# Editing a minibinder against the chaperone SpaK

The target was the type III secretion system chaperone SpaK from Chromobacteriaceae.

Target sequence: MNPISFSNQIHQGIDRIVLEMAMQIGLPPDQIKPIGQASSIALKVQGLPDVMLSVAEDRLWIWSLLPIHDERSLMLHASEALSILTTAIEGVETGQLTLGMSEHGYELKALVELDLLKRDHGLKQVFQGFVAQLYRFCEVYQIKGA

Starting binder sequence: SLSDFEEVEIEVEYKDLDGNEREASLTIPFDADLEGIYLVEIEPNKALVIVIANGKYFLYELEQ

None of these binders was made or assayed, so every structure and binding effect is a computed prediction.

## Leu2 to Tyr, Leu34 to Val and Tyr38 to Phe

These binder edits were predicted to weaken binding, so the starting design remained the current lead. In its loops, Leu2 had rested on target Val131 and Ala132, and Leu34 on target Leu123. Tyr38, in the third strand, had covered target Val18 and Met21. All three positions stayed hydrophobic, suggesting that shape or the tyrosine hydroxyl mattered, but the variant had no reliable pose to inspect.

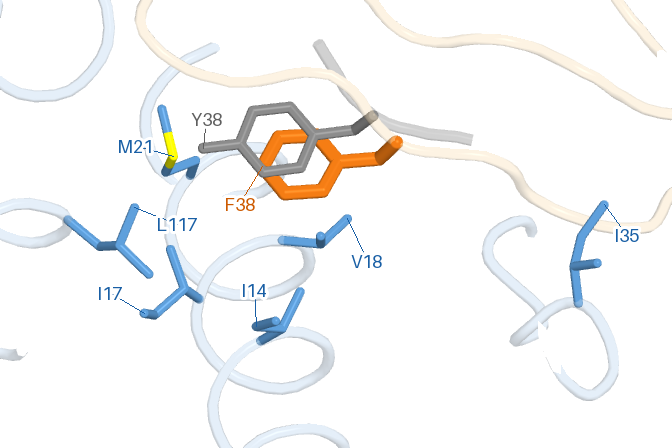
Binder Tyr38 to Phe near target Val18 and Met21, with the old side chain gray, the new one orange and target residues blue. Each close-up shows one of several predicted models, with close polar atoms joined by dashes; some don't hold up in repeat predictions, and the text doesn't count them.

## Asp4 to Phe, Val12 to Tyr and Glu13 to Tyr

Predicted binding was weaker than for the current lead. Phe4 gained packing against target Tyr135, and Tyr12 kept valine's contact with target Ile41. However, Tyr13 lost the backbone hydrogen bond to target Ser40, the pose shifted, and binder Ile52 left target Met21. Neighboring bulky rings may have disturbed the pairing of the binder's first strand.

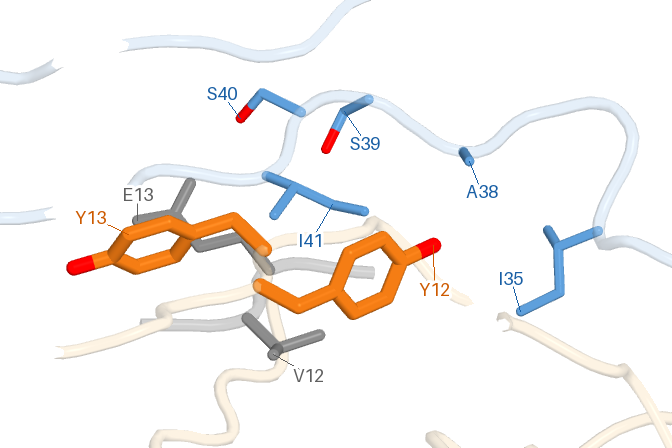
Binder Val12 to Tyr and Glu13 to Tyr near target Ser40 and Ile41.

## Ile10 to Tyr

This variant was predicted to bind far worse. Ile10, in the first strand, had packed against target Leu43. No dependable pose emerged, but a long ring with a polar tip probably fitted poorly where a compact aliphatic side chain had sat.

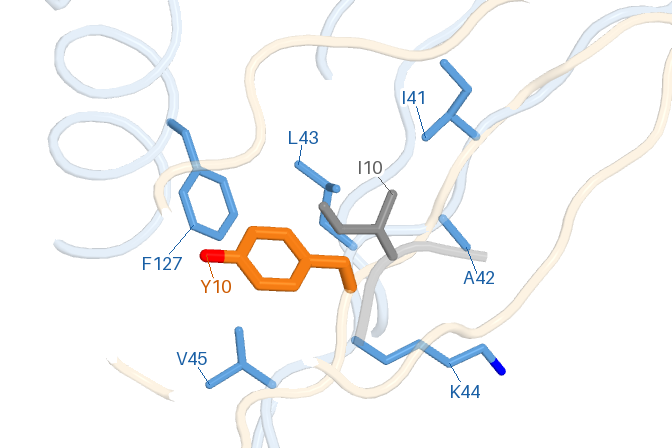
Binder Ile10 to Tyr, overlaid on the earlier pose near target Leu43 and Phe127.

## Glu13 to Phe, Val40 to Phe and Tyr57 to Ile

Predicted affinity decreased. Phe13 preserved the backbone bond to target Ser40, and Phe40 reached target Val18 as well as Ile32. In the fifth strand, Ile57 lost the contact that tyrosine had made with target Ile25. That loss may have outweighed the added packing, although the edits were not separated.

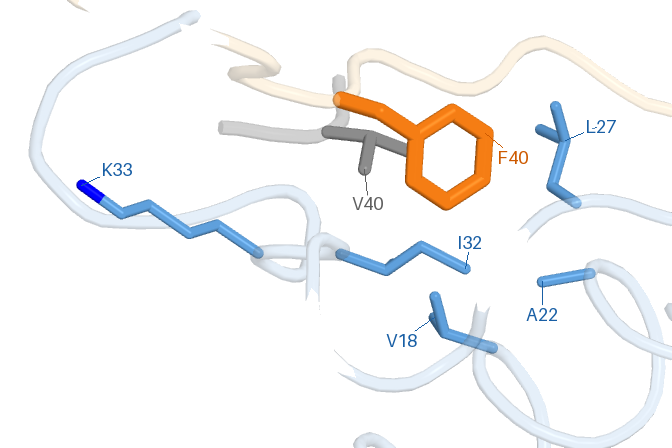
Binder Val40 to Phe near target Val18 and Ile32.

## Glu11 to Arg, Val12 to Glu and Glu13 to Ala

The predicted effect was strongly negative, and the binder could not be placed reliably. Glu11 had formed a salt bridge with target Lys44, while Val12 had packed on target Ile41 and Glu13 had paired with target Ser40. Putting a positive charge beside lysine and a carboxylate against isoleucine could each have been costly.

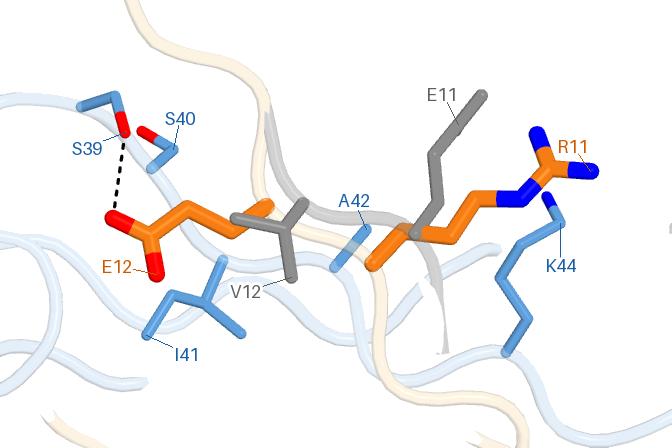
Binder Glu11 to Arg and Val12 to Glu near target Ile41 and Lys44.

## Phe5 to Lys, Phe30 to Leu and Ala32 to Asp

Together these edits were predicted to weaken binding greatly, leaving the pose uncertain. Phe5 had contacted target Val45, Leu48, Val131 and Tyr135, and Phe30 had contacted target Val45, Phe127, Gln128 and Val131. Ala32 had only grazed target Lys124. A charged lysine and a smaller leucine probably covered this largely hydrophobic patch less well than the loop rings had.

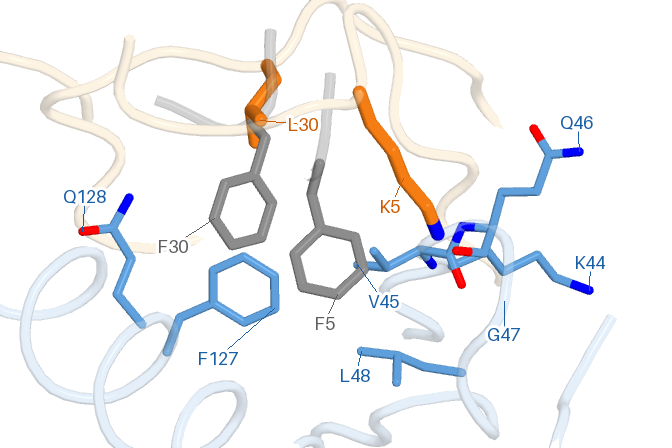
Binder Phe30 to Leu and Phe5 to Lys, overlaid on the earlier pose near target Val45, Leu48 and Phe127.

## Glu13 to Lys, Leu26 to Phe and Tyr57 to Phe

This variant was predicted to bind far better and became the current lead, carrying all three edits forward. Lys13 kept the backbone bond to target Ser40, Phe57 stayed on target Ile25, and position 26 still made no lasting target contact.

The gains lay nearby: binder Tyr14 packed on target Ser39, and binder Lys15 formed a backbone bond with target Ala38, although binder Asp33 stopped packing on target Lys124. Longer strand pairing may explain the improvement, but no single edit could be credited.

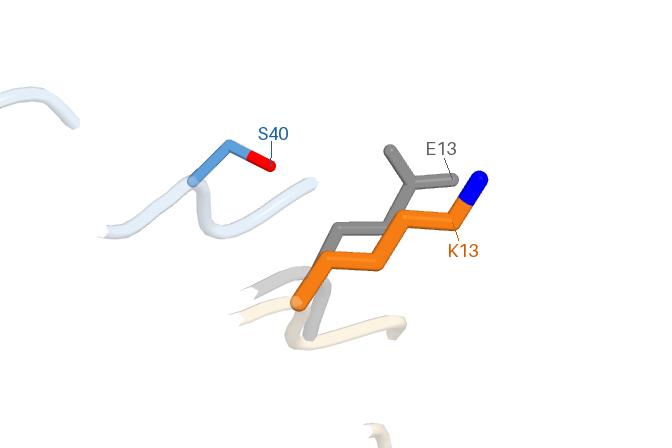
Binder Glu13 to Lys beside target Ser40.

## Phe57 to Leu

Predicted binding was much weaker than for the new lead. Leucine touched target Met21 instead of Ile25. Binder Tyr14 also lost target Ile35, and binder Leu34 and Glu35 lost their backbone bonds to target Leu123. As with the earlier isoleucine, the result suggested that position 57 needed an aromatic ring, beyond simple hydrophobicity.

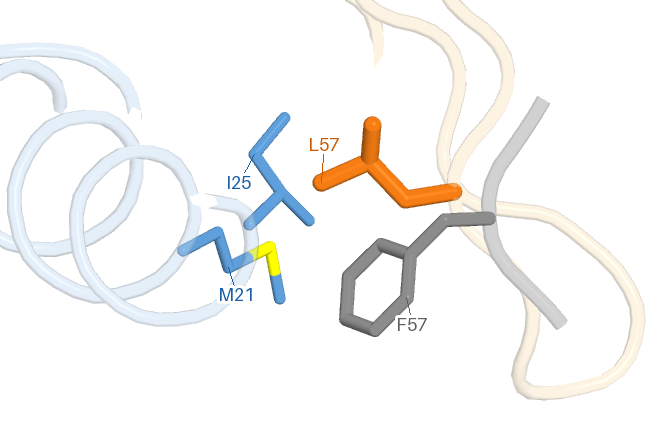
Binder Phe57 to Leu near target Met21 and Ile25.

## Leu2 to Gly, Ile10 to Glu and Asp33 to Glu

Predicted affinity fell sharply, with no trustworthy pose. Glycine removed the side chain that had covered target Val131 and Ala132, and Glu10 put a charge where isoleucine had met target Leu43. Glu33 lengthened a residue that had hydrogen-bonded to target His121. The lost hydrophobic packing seemed the likeliest cause.

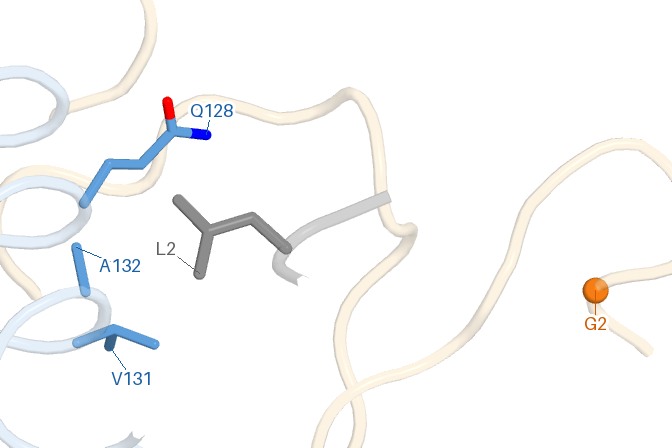
Binder Leu2 to Gly, overlaid on the earlier pose near target Val131 and Ala132.

## Val8 to Ala, Leu17 to Met and Ala32 to Asp

The variant was predicted to bind much worse and had no well-defined pose. Val8, in the first strand, had nestled against target Leu43, Val45 and Phe127, whereas loop residues Leu17 and Ala32 had made little or no contact. Alanine may have left a cavity, though the other edits could also have contributed.

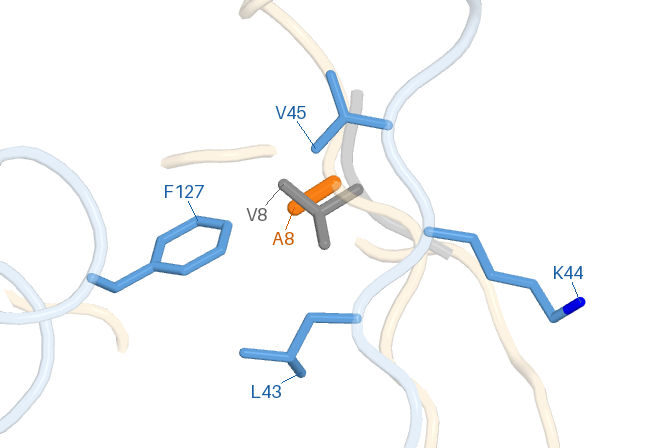
Binder Val8 to Ala, overlaid on the earlier pose near target Leu43, Val45 and Phe127.

## Phe5 to Lys, Ala32 to Asp and Tyr38 to Ala

The predicted effect was again strongly negative. The binder adopted a different pose in which none of the edited residues held a stable target contact. Removing Phe5 from the patch around target Val131, and Tyr38 from target Ile17, Val18 and Met21, plausibly cost it separate anchors. The role of Asp32 remained unresolved.

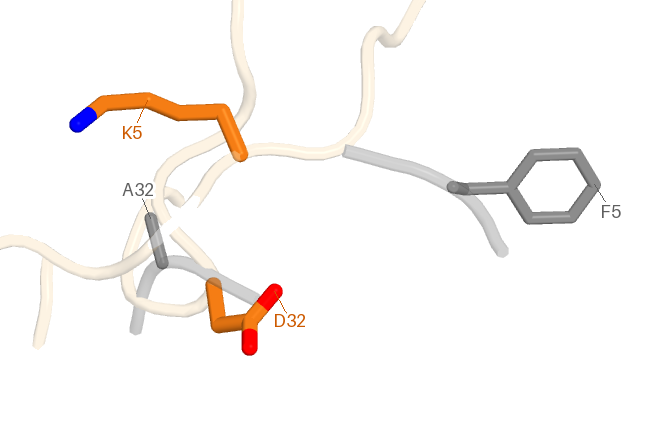
Binder Phe5 to Lys and Ala32 to Asp, with the old binder overlaid on the new pose and no target residue near enough to draw.

## Leu2 to Trp, Val12 to Thr and Glu41 to Trp

Predicted binding was far weaker, and no credible pose was found. Glu41, in the third strand, had made a backbone bond with target Lys33 and packed on target Ile35. Tryptophan may have crowded that site or Leu2's site on target Val131 and Ala132. Thr12 also brought a hydroxyl to a nonpolar contact with target Ile41.

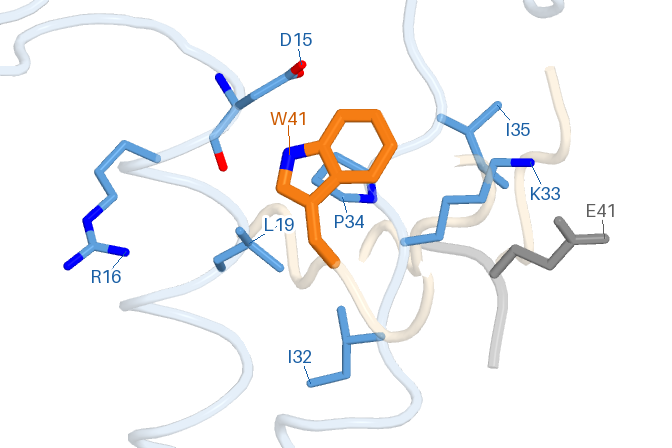
Binder Glu41 to Trp, overlaid on the earlier pose near target Lys33 and Ile35.

## Glu11 to Arg, Lys13 to Glu and Leu39 to Phe

These edits were predicted to weaken binding substantially. Arg11 and Glu13 kept their backbone bonds, but the salt bridge to target Lys44 gave way to like charges close together. Phe39 met target Gln37, losing leucine's packing and backbone bond with target Ile35. The pose shifted, and binder Tyr14 and Lys15 left target Ser39 and Ala38. Both repulsion and added bulk were plausible causes.

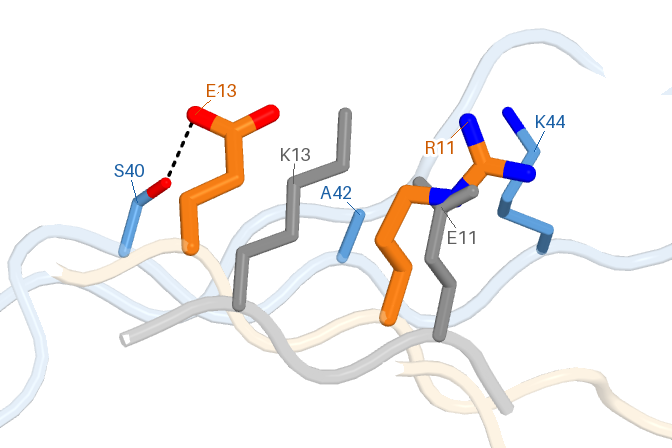
Binder Glu11 to Arg and Lys13 to Glu near target Ser40, Ala42 and Lys44.

## Ile50 to Lys

Predicted affinity decreased markedly. Ile50, in the fourth strand, had covered target Met21, Ala22 and Ile25, while lysine retained only Met21. The binder's backbone bonds to target Leu123 disappeared too. This nonpolar surface probably offered nothing to offset partial burial of a charge.

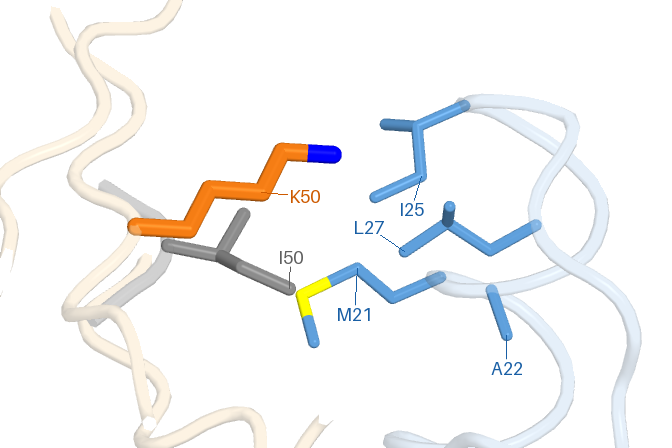
Binder Ile50 to Lys near target Met21, Ala22 and Ile25.

## Asp31 to Gln

This variant was predicted to bind far worse. The loop residue kept its backbone hydrogen bond to target Lys124, yet binder Tyr38 and Ile52 lost target Met21, and binder Ile50 lost target Ile25. The local contacts did not explain this. Aspartate may have shaped the loop or complemented the nearby lysine's charge.

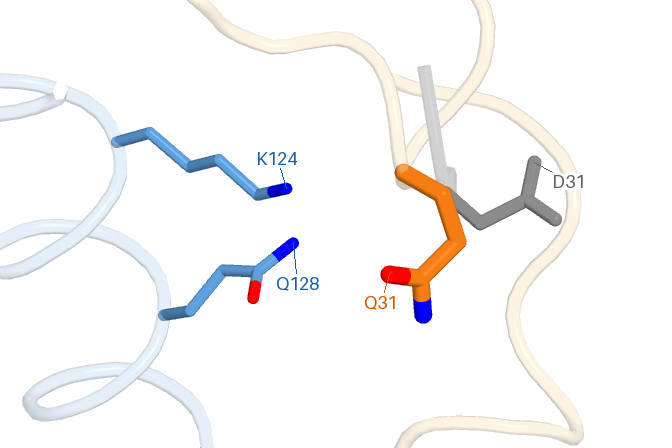
Binder Asp31 to Gln near target Lys124 and Gln128.

## Leu39 to Phe

On its own, this edit had a strongly negative predicted effect. Leucine's packing and backbone bond with target Ile35 vanished, and phenylalanine found no lasting replacement. The pose shifted and again lost the contacts with target Ala38 and Ser39. The ring was probably too bulky here, which could also account for the earlier variant containing it.

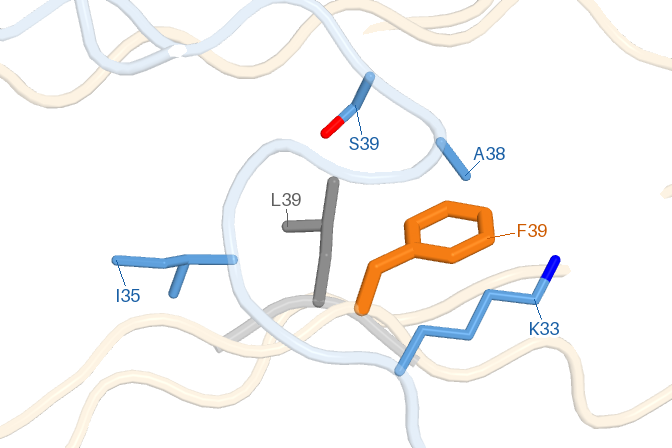
Binder Leu39 to Phe near target Ile35, Ala38 and Ser39.

## Leu2 to Phe, Glu9 to Ser and Ile50 to Lys

Predicted binding was much weaker. Phe2 added target Gln128 to leucine's contacts, while Ser9 kept the backbone bond to target Lys44 but stopped packing against it. In the shifted pose, Lys50 only brushed target Ile17, Glu20 and Met21. Since Lys50 alone had already caused a large predicted loss, little could be inferred about the other edits.

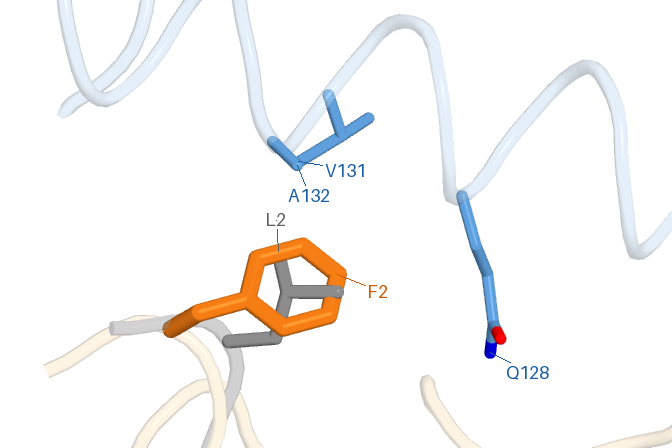
Binder Leu2 to Phe near target Gln128, Val131 and Ala132.

## Glu35 to Asp, Ile42 to Tyr and Glu43 to Leu

Predicted affinity dropped steeply. Asp35 bonded to the backbone of target His121, replacing the backbone pairing with target Leu123. Tyr42 lost isoleucine's packing on target Leu27, and Leu43 of the binder lost the backbone bond to target Gln31. Binder Leu39 also lost its bond to target Ile35, suggesting that the third strand had partly peeled away.

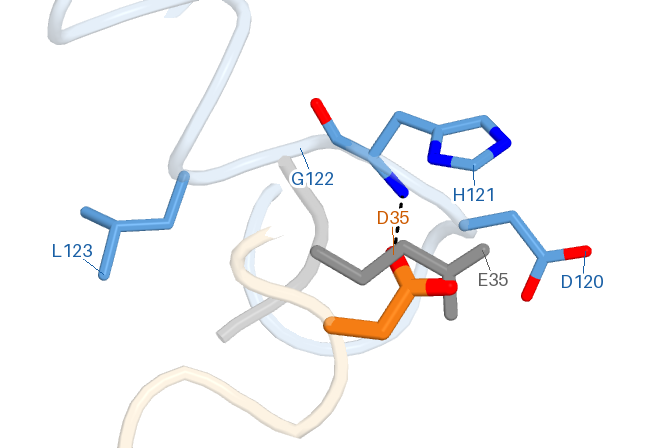
Binder Glu35 to Asp near target His121 and Leu123.

## Lys15 to Glu

This edit was predicted to strengthen binding, and the variant became the current lead. Glu15 gave up the backbone bond to target Ala38 and only grazed target Ile35. The pose shifted, bringing binder Leu17 onto target Lys33 and Ile35, and binder Leu34 onto target Phe127. Binder Lys13 and Leu34 lost their backbone bonds to target Ser40 and Leu123, and binder Tyr14 left target Ser39. With so little direct contact from Glu15, the gain probably came from the rearranged interface.

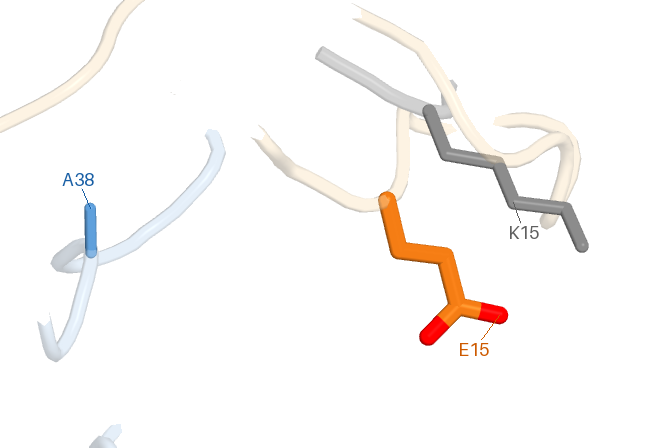
Binder Lys15 to Glu near target Ala38.

## The resulting design

The best design overall carried Glu13 to Lys, Lys15 to Glu, Leu26 to Phe and Tyr57 to Phe. It was predicted to bind far better than the starting binder, with a confidently modelled interface.

Final binder sequence: SLSDFEEVEIEVKYEDLDGNEREASFTIPFDADLEGIYLVEIEPNKALVIVIANGKFFLYELEQ

The binder's first strand still paired with target Ala42 and Lys44. Its fifth strand now made the backbone bonds along target Gln31 to Ala38, a stretch that the third strand had previously engaged. The lessons about binder Tyr38, Leu39 and Ile50 therefore belonged to the earlier arrangement.

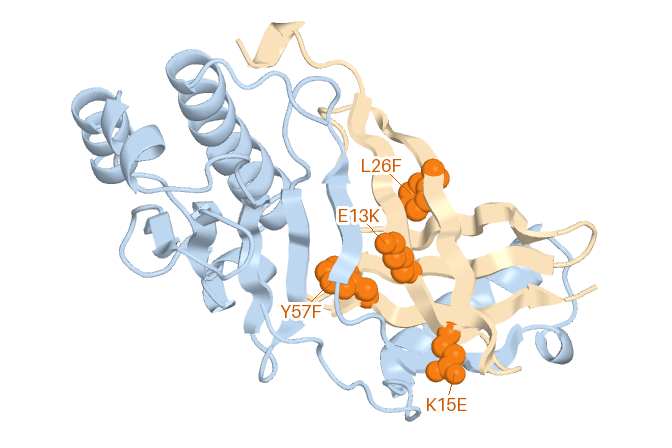
The final complex, with the target pale blue, the binder pale orange and side chains that differ from the start as orange spheres.

## What SpaK wants from a binder

The predictions favored backbone pairing supported by well-fitted hydrophobic side chains. In the binder's first strand, that meant compact Val8, Ile10 and Val12 against target Ile41, Leu43 and Val45, with acidic Glu11 facing target Lys44. In the loops, Leu2, Phe5, Phe30 and Leu34 covered the surface around target Phe127 and Val131, while Asp31 and Asp33 hydrogen-bonded to target Lys124 and His121.

In the final model, the binder's fifth strand supplied the other main anchor. Aromatic Phe57 sat among target Ile41, Leu53, Val55 and Leu60, and Phe58 lay against target Ile14. Tyr60 packed on target Val18 and Ile32 while hydrogen-bonding to target Asp15. Binder Leu59 and Leu62 added aliphatic packing, and binder Lys56 formed a salt bridge with target Asp58. Most of these positions were never edited, so their importance was inferred from contacts alone.

The clearest changes to avoid, each predicted to weaken binding greatly on its own, were tyrosine at binder position 10, glutamine at 31, phenylalanine at 39, lysine at 50 and leucine at 57. Combined edits also argued, less directly, against a positive charge facing target Lys44 and against shrinking or charging the hydrophobic anchors.